# Nanobody swaps against a DUF4143 domain-containing protein

Target, a DUF4143 domain-containing protein from the PVC group: MHYLHTKERKEVDFALTRDHKVEKIIEVKHANHIISPSLIYFHEKYNLPAVQVVKELKREYHAGSIEVVKGENFLKHLDL

Starting nanobody, numbered sequentially along the chain: QVQLVESGGGLVQAGASLRLSCAASGSTSGISVLVVGWYRQAPGKQRELVAAIFEELGTINYADSVKGRFTISRDRAKNMVYLQMNSLKPEDTAVYYCNFALSRGGLVSNSWGQGTQVTVSS

Backbone model:
């Protein structure tokens, strides 16, 4: 079980697991499309797939390898 | 330590309706819900998403094959999830599974029920 924290108190909202390993880290926003600095930090430092899910998002996009998606698209492709 | 029990499956004729229920029980201390949903698996096919609710956002997604016919709903006070299935077709025949994606300290794990059989005859 890992809720990702650092000595600098950085954290992300959720970490999805598969076979007891973190598969993807997730930040959830209602309207803020700007990618969370903590999401970027964990993605880059630990090489973890990352997604920011935004409820009120006009257009989905990538910021580098980090996906910024709508809630519906996140659910559509969620492999639990 | 969350346990899920599905009910409401059965054998019906095409065009009929069924309502599936999923009861969640057990300790919920320190646990939050990320996603609740229904999946189904027909013989020889991969499990597929039917409907899901992203809890924090309230966003709902349906598989294209069930849009307009199925409705997912949630009773948070009773820890229940429902799937109202209208205008059933033979291709809806499958075992239906309830899923809660649960977060403890941000770490998400899945809880699944044992499934309930839905059979739709022509």
């Amino acid at each position: 079980m890992h809720y990702l924290h650092t000595k600098e108190r950085k954290e992300v909202d959720f970490a999805l697991t598969r076979d007891h390993k973190v598969e993807k880290i997730i930040e959830v926003k209602h309207a803020n499309h700007i990618i969370s600095p903590s999401l970027i930090y964990f993605h880059e430092k630990y090489n973890l797939p990352a997604v920011q899910v935004v409820k009120e998002l006009k257009r989905e996009y990538h910021a580098g390898s980090i996906e910024v998606v709508k809630g519906e698209n996140f659910l559509k492709h969620l492999d639990l | 330590q969350v346990q899920l029990v599905e009910s409401g499956g059965g054998l019906v004729q095409a065009g009929a309706s069924l309502r599936l229920s999923c009861a969640a029980s057990g300790s919920t201390s320190g646990i939050s819900v990320l996603v609740v949903g229904w999946y189904r698996q027909a013989p020889g096919k991969q499990r597929e998403l039917v409907a899901a609710i992203f809890e924090e956002l309230g966003t709902i997604n349906y598989a294209d094959s069930v849009k307009g016919r199925f409705t997912i709903s949630r009773d948070r006070a009773k820890n229940m999830v429902y799937l109202q299935m209208n205008s059933l077709k033979p291709e809806d025949t499958a075992v239906y599974y309830c899923n809660f994606a649960l977060s403890r300290g941000g770490l998400v794990s899945n809880s699944w029920g044992q499934g309930t059989q839905v059979t739709v005859s022509s």

All structures here are computed, and each effect comes from comparing predicted interfaces, not from measurement.

## I53P

The binder's I53, in CDR2, only grazes target L75. Proline here is predicted to weaken binding sharply, and no reliable pose emerges. Proline lacks a backbone NH and restricts the chain, so it may distort the segment facing the target's helix.

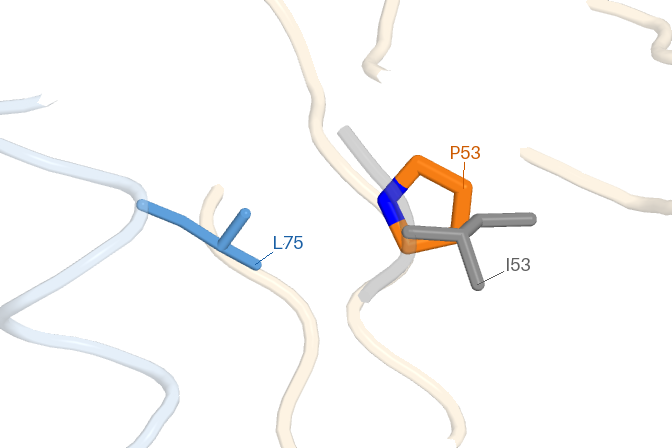
I53P near target L75, laid onto the earlier pose, with the old side chain gray, the new one orange and target residues blue. The close-ups each come from a single predicted structure, whose polar contacts are dashed; some don't hold up in repeat predictions, and the text doesn't count them.

## G105A and L107N

In CDR3, G105 brushes target Y3 and L107 rests against target T17. Together the swaps are predicted to weaken binding greatly. The variant has no dependable pose, so contacts cannot show which swap is responsible.

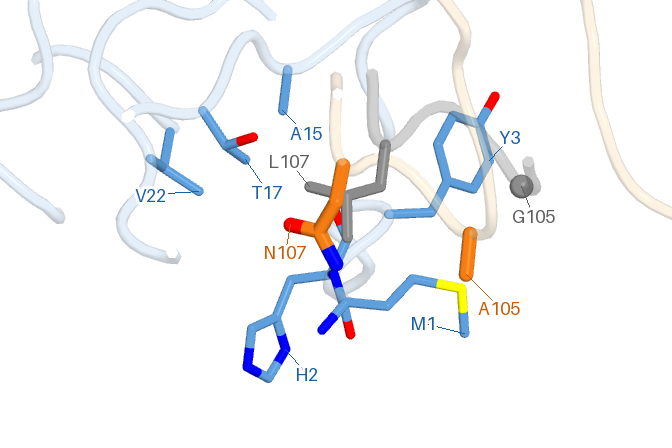
G105A and L107N laid onto the earlier pose, near target Y3, A15 and T17.

## I60T and G106L

CDR2's I60 lightly touches target E72 and L75, while CDR3's G106 hydrogen-bonds to target A15, backbone to backbone. Predicted binding is much weaker, again without a trustworthy pose. Either swap could be the cause, and the starting design remains the reference.

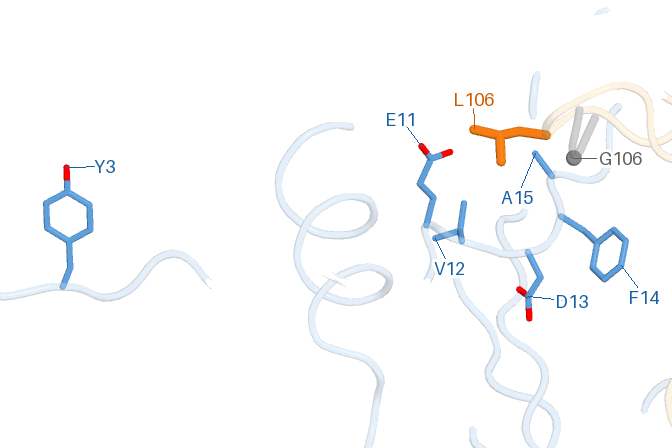
G106L with target Y3 and E11 through A15.

## N99I

N99 in CDR3 makes only glancing contact with L80, the target's last residue. Isoleucine is predicted to strengthen binding, and this variant becomes the reference. I99 sits against L80, and the binder's framework Y39 gains a hydrogen bond to the L80 backbone. A nonpolar side chain probably covers that leucine better than a polar amide does.

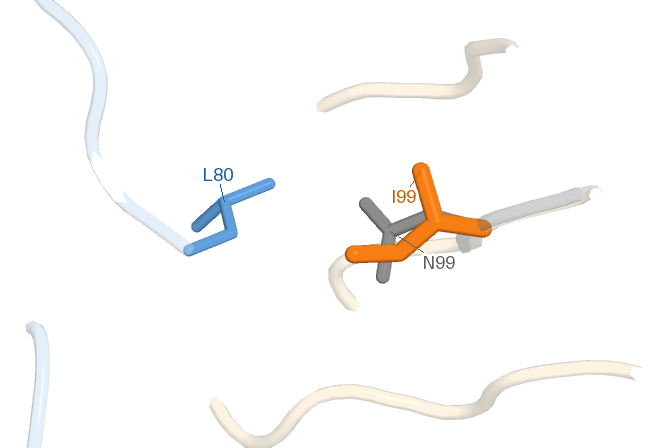
N99I beside target L80.

## T59Y and G106L

T59 in CDR2 lies against G71 and E72 of the target's helix, and G106 bonds to target A15. This pair is predicted to weaken binding severely, leaving no credible pose. Both swaps add bulk, so crowding is possible at either site.

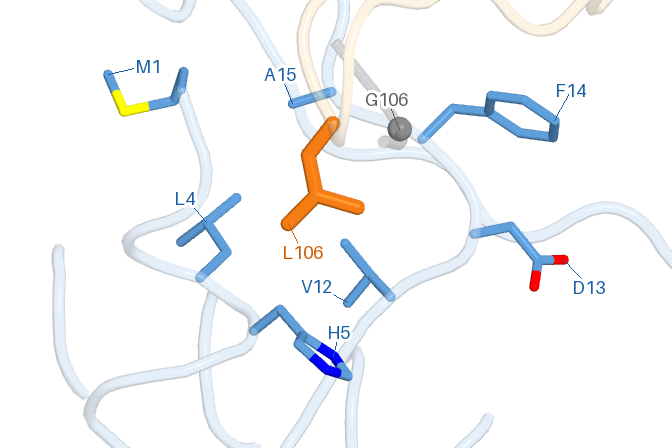
G106L with target L4, H5 and V12 through A15.

## F54I and T59I

CDR2's F54 contacts target V28, V53, F74 and L75, and T59 contacts target G71 and E72. The prediction is stronger binding, so both swaps join N99I in the reference.

I54 keeps F74 and L75, gives up V28 and V53, and reaches G71. I59 retains threonine's partners and adds target K55, while the binder's L57 gains contact with target H30. Branched aliphatic side chains may fit the helix surface more closely, though neither swap can be credited separately.

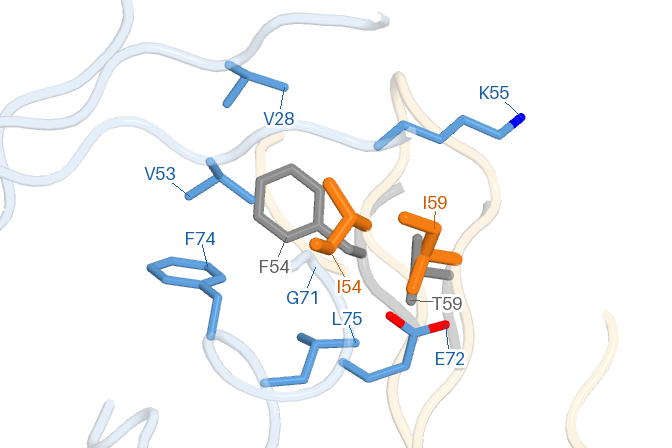
F54I and T59I among target V28, V53, K55, G71, E72, F74 and L75.

## G106L

Here the binder's G106, with its backbone bond to target A15, is swapped alone. Leucine is predicted to weaken binding. It keeps that bond and reaches target Y3, E11, V12 and D13, but the binder's V108 loses its own backbone bond to A15, and A101 leaves target L80. Making room for a side chain seems to shift CDR3, costing more than the added contacts return.

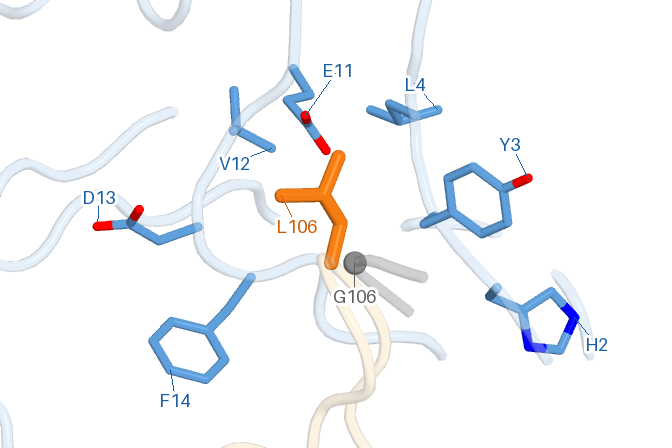
G106L with target Y3, E11, V12 and D13.

## I54F and G106N

The binder's I54, against target G71, F74 and L75, reverts to phenylalanine, and G106, bonded to target A15, becomes asparagine. A large weakening of binding is predicted.

F54 trades G71 for V28. N106 keeps the A15 bond and adds hydrogen bonds to the target backbone at H2, L4 and V12. Meanwhile the binder's Y39 stops leaning on target L80, and L57 loses target H30. The new bonds may come at the expense of fit elsewhere, but the reversion could also contribute.

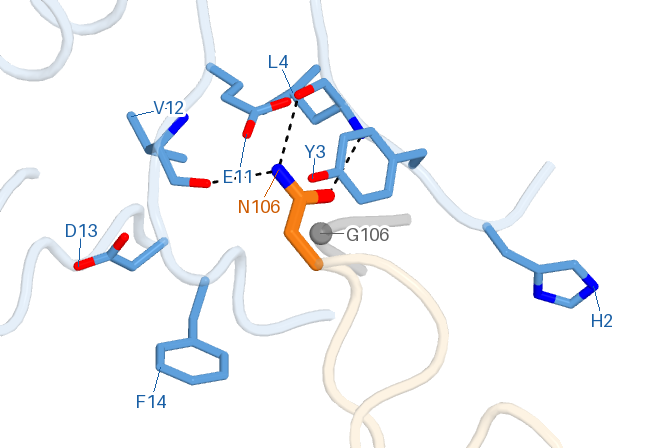
G106N with target H2, Y3, L4 and V12.

## G30K and G106I

G30 in CDR1 has no lasting contact with the target, whereas G106 has its bond to target A15. The variant is predicted to weaken binding greatly. K30 also stays clear of the target, and I106 loses the A15 bond, merely skimming target Y3. The binder's Y39 drops its bond to target L80, and S103 leaves target F14. Disrupted backbone pairing in CDR3 is the likelier cause, although neither swap is isolated.

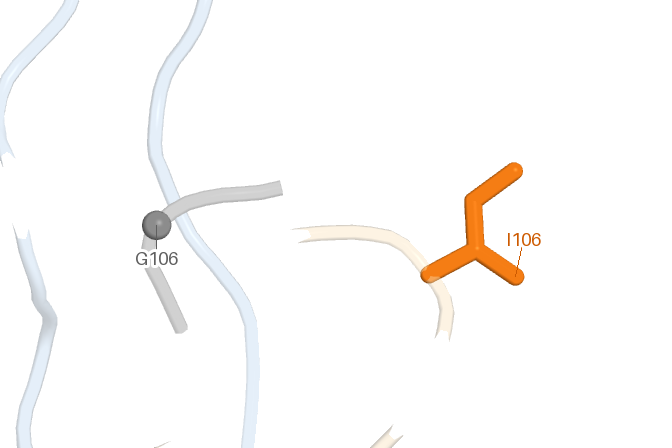
G106I, with the old binder laid onto the new pose and no target residue close enough to draw.

## L34R

L34 in CDR1 rests on F14, in a target strand. With arginine, predicted binding weakens drastically. R34 still touches F14 and hydrogen-bonds to the backbone of target D13, but the binder's V35 moves from target L75 and L78 to F14, and A101 loses target L80. A long, charged side chain probably fits this nonpolar spot poorly and displaces its neighbors.

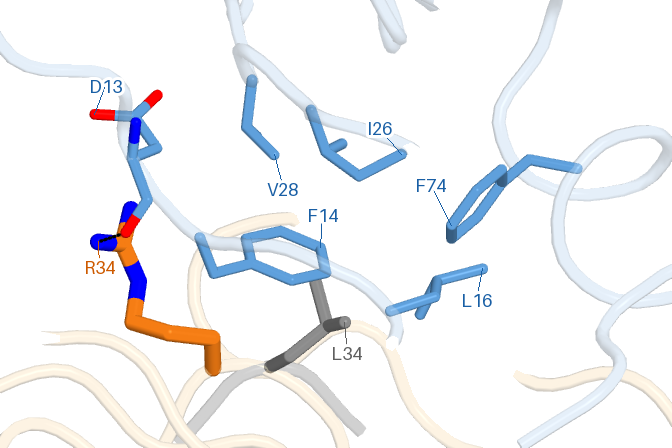
L34R with target D13, F14, L16, I26, V28 and F74.

## L34I

The same leucine against target F14 now becomes its isomer. This swap is also predicted to weaken binding by a wide margin. I34 keeps F14, yet the binder's I54, E56 and S103 lose target F74, V28 and F14, respectively. Isoleucine branches closer to the backbone, which suggests that the site depends on shape as well as hydrophobicity.

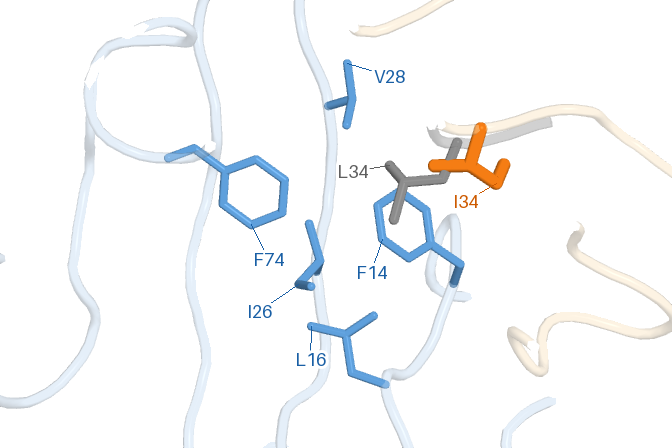
L34I with target F14, L16, I26, V28 and F74.

## G105A

In the reference, the binder's G105 skims target H2, Y3 and L4. Alanine leaves predicted binding essentially unchanged and is not carried forward. A105 makes no consistent contact, so those light touches appear dispensable. This points to L107N as the costly half of the earlier pair, although the reference has changed since then.

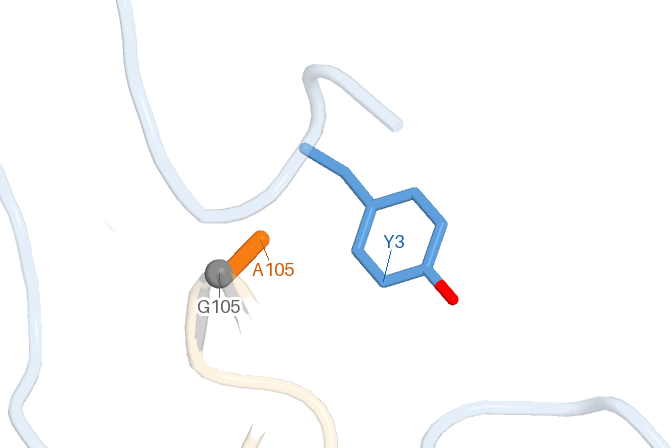
G105A near target Y3.

## S32Y and N110G

CDR1's S32 just reaches target F14, and CDR3's N110 lies against target L80. The two swaps are predicted to weaken binding. Y32 makes fuller contact with F14, but G110 hardly reaches L80, and the binder's Y39 loses both its packing and its hydrogen bond there. Uncovering L80 plausibly outweighs the gain at F14, though the swaps are not tested apart.

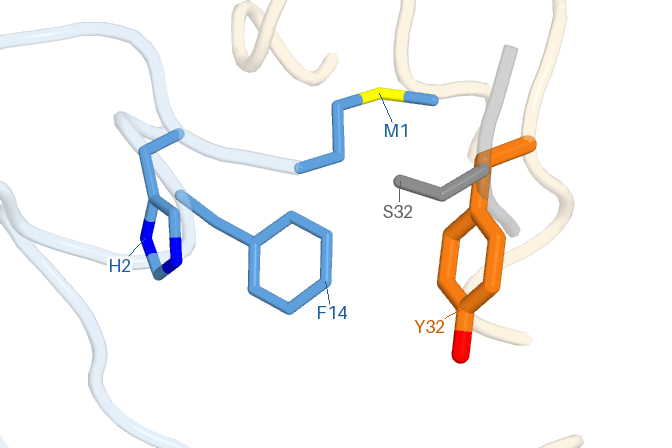
S32Y with target M1, H2 and F14.

## L34Y

Tyrosine replaces the binder's L34, the leucine resting on target F14. Binding is predicted to weaken steeply, and the model finds no convincing pose. The ring may be too large for a site that seems closely matched to leucine.

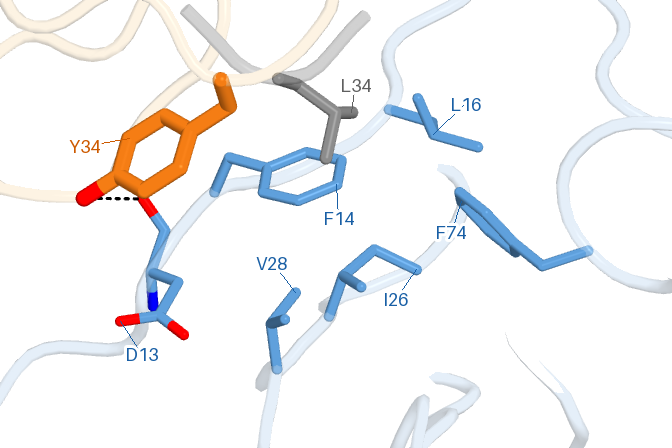
L34Y with target D13, F14, L16, I26, V28 and F74.

## I54L and G106M

The binder's I54 contacts target G71, F74 and L75, and G106 bonds to target A15. Much weaker binding is predicted for this variant. L54 loses G71, and the binder's A52 loses target L75. M106 keeps the A15 bond and reaches target L4, H5, E11 and V12. A looser fit on the helix, strain in CDR3, or both could be responsible.

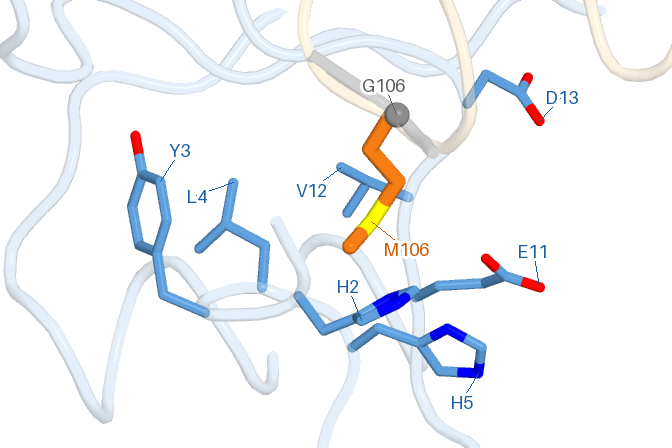
G106M with target L4, H5, E11 and V12.

## I31H

I31 in CDR1 has no regular partner on the target. Histidine makes no appreciable difference to predicted binding, so the reference stands. H31 likewise stays out of contact, which probably explains the tolerance, although the binder's S32 settles against target F14.

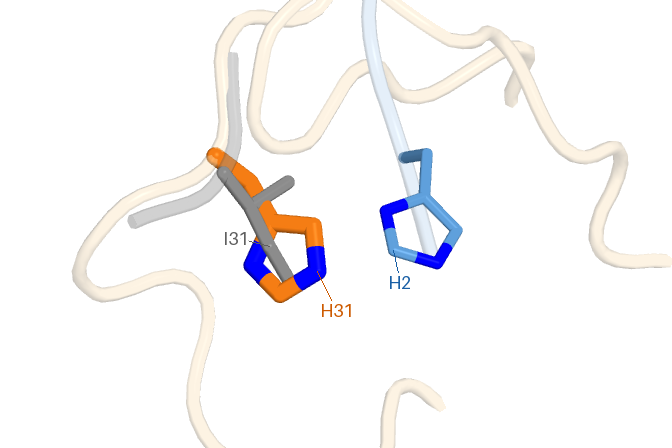
I31H near target H2.

## What the predictions favor

The best design overall carries F54I, T59I and N99I. It is predicted to bind much more strongly than the starting nanobody, with moderate confidence in the modelled interface.

Final sequence: QVQLVESGGGLVQAGASLRLSCAASGSTSGISVLVVGWYRQAPGKQRELVAAIIEELGIINYADSVKGRFTISRDRAKNMVYLQMNSLKPEDTAVYYCIFALSRGGLVSNSWGQGTQVTVSS

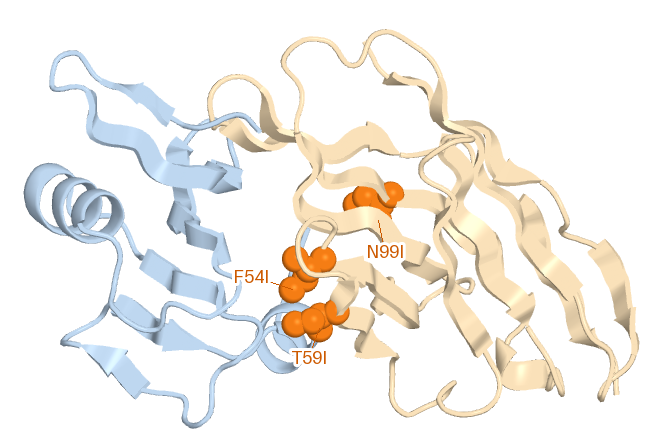
The final complex, with the target pale blue, the binder pale orange and the F54I, T59I and N99I side chains as orange spheres.

Around the target's helix at G71, E72, F74 and L75, the predictions favor aliphatic cover. The binder's I54 and I59 supply it as a pair, supported by V35 and A52, while L57 reaches target V28, H30 and K55.

Target L80 favors nonpolar contact with its side chain and hydrogen bonds to its backbone. The binder's I99, A101 and N110 surround it, and framework Y39 and R47 provide the bonds.

Along the target strand from F14 to T17, the predictions favor leucine at binder position 34 and backbone pairing through G106 and V108. Every variant that replaces G106 is predicted to bind more weakly, even with added contacts, though only leucine is tested alone.

The swaps to avoid are proline at binder position 53, arginine, isoleucine or tyrosine at 34, larger residues at 106, and probably asparagine at 107 and glycine at 110.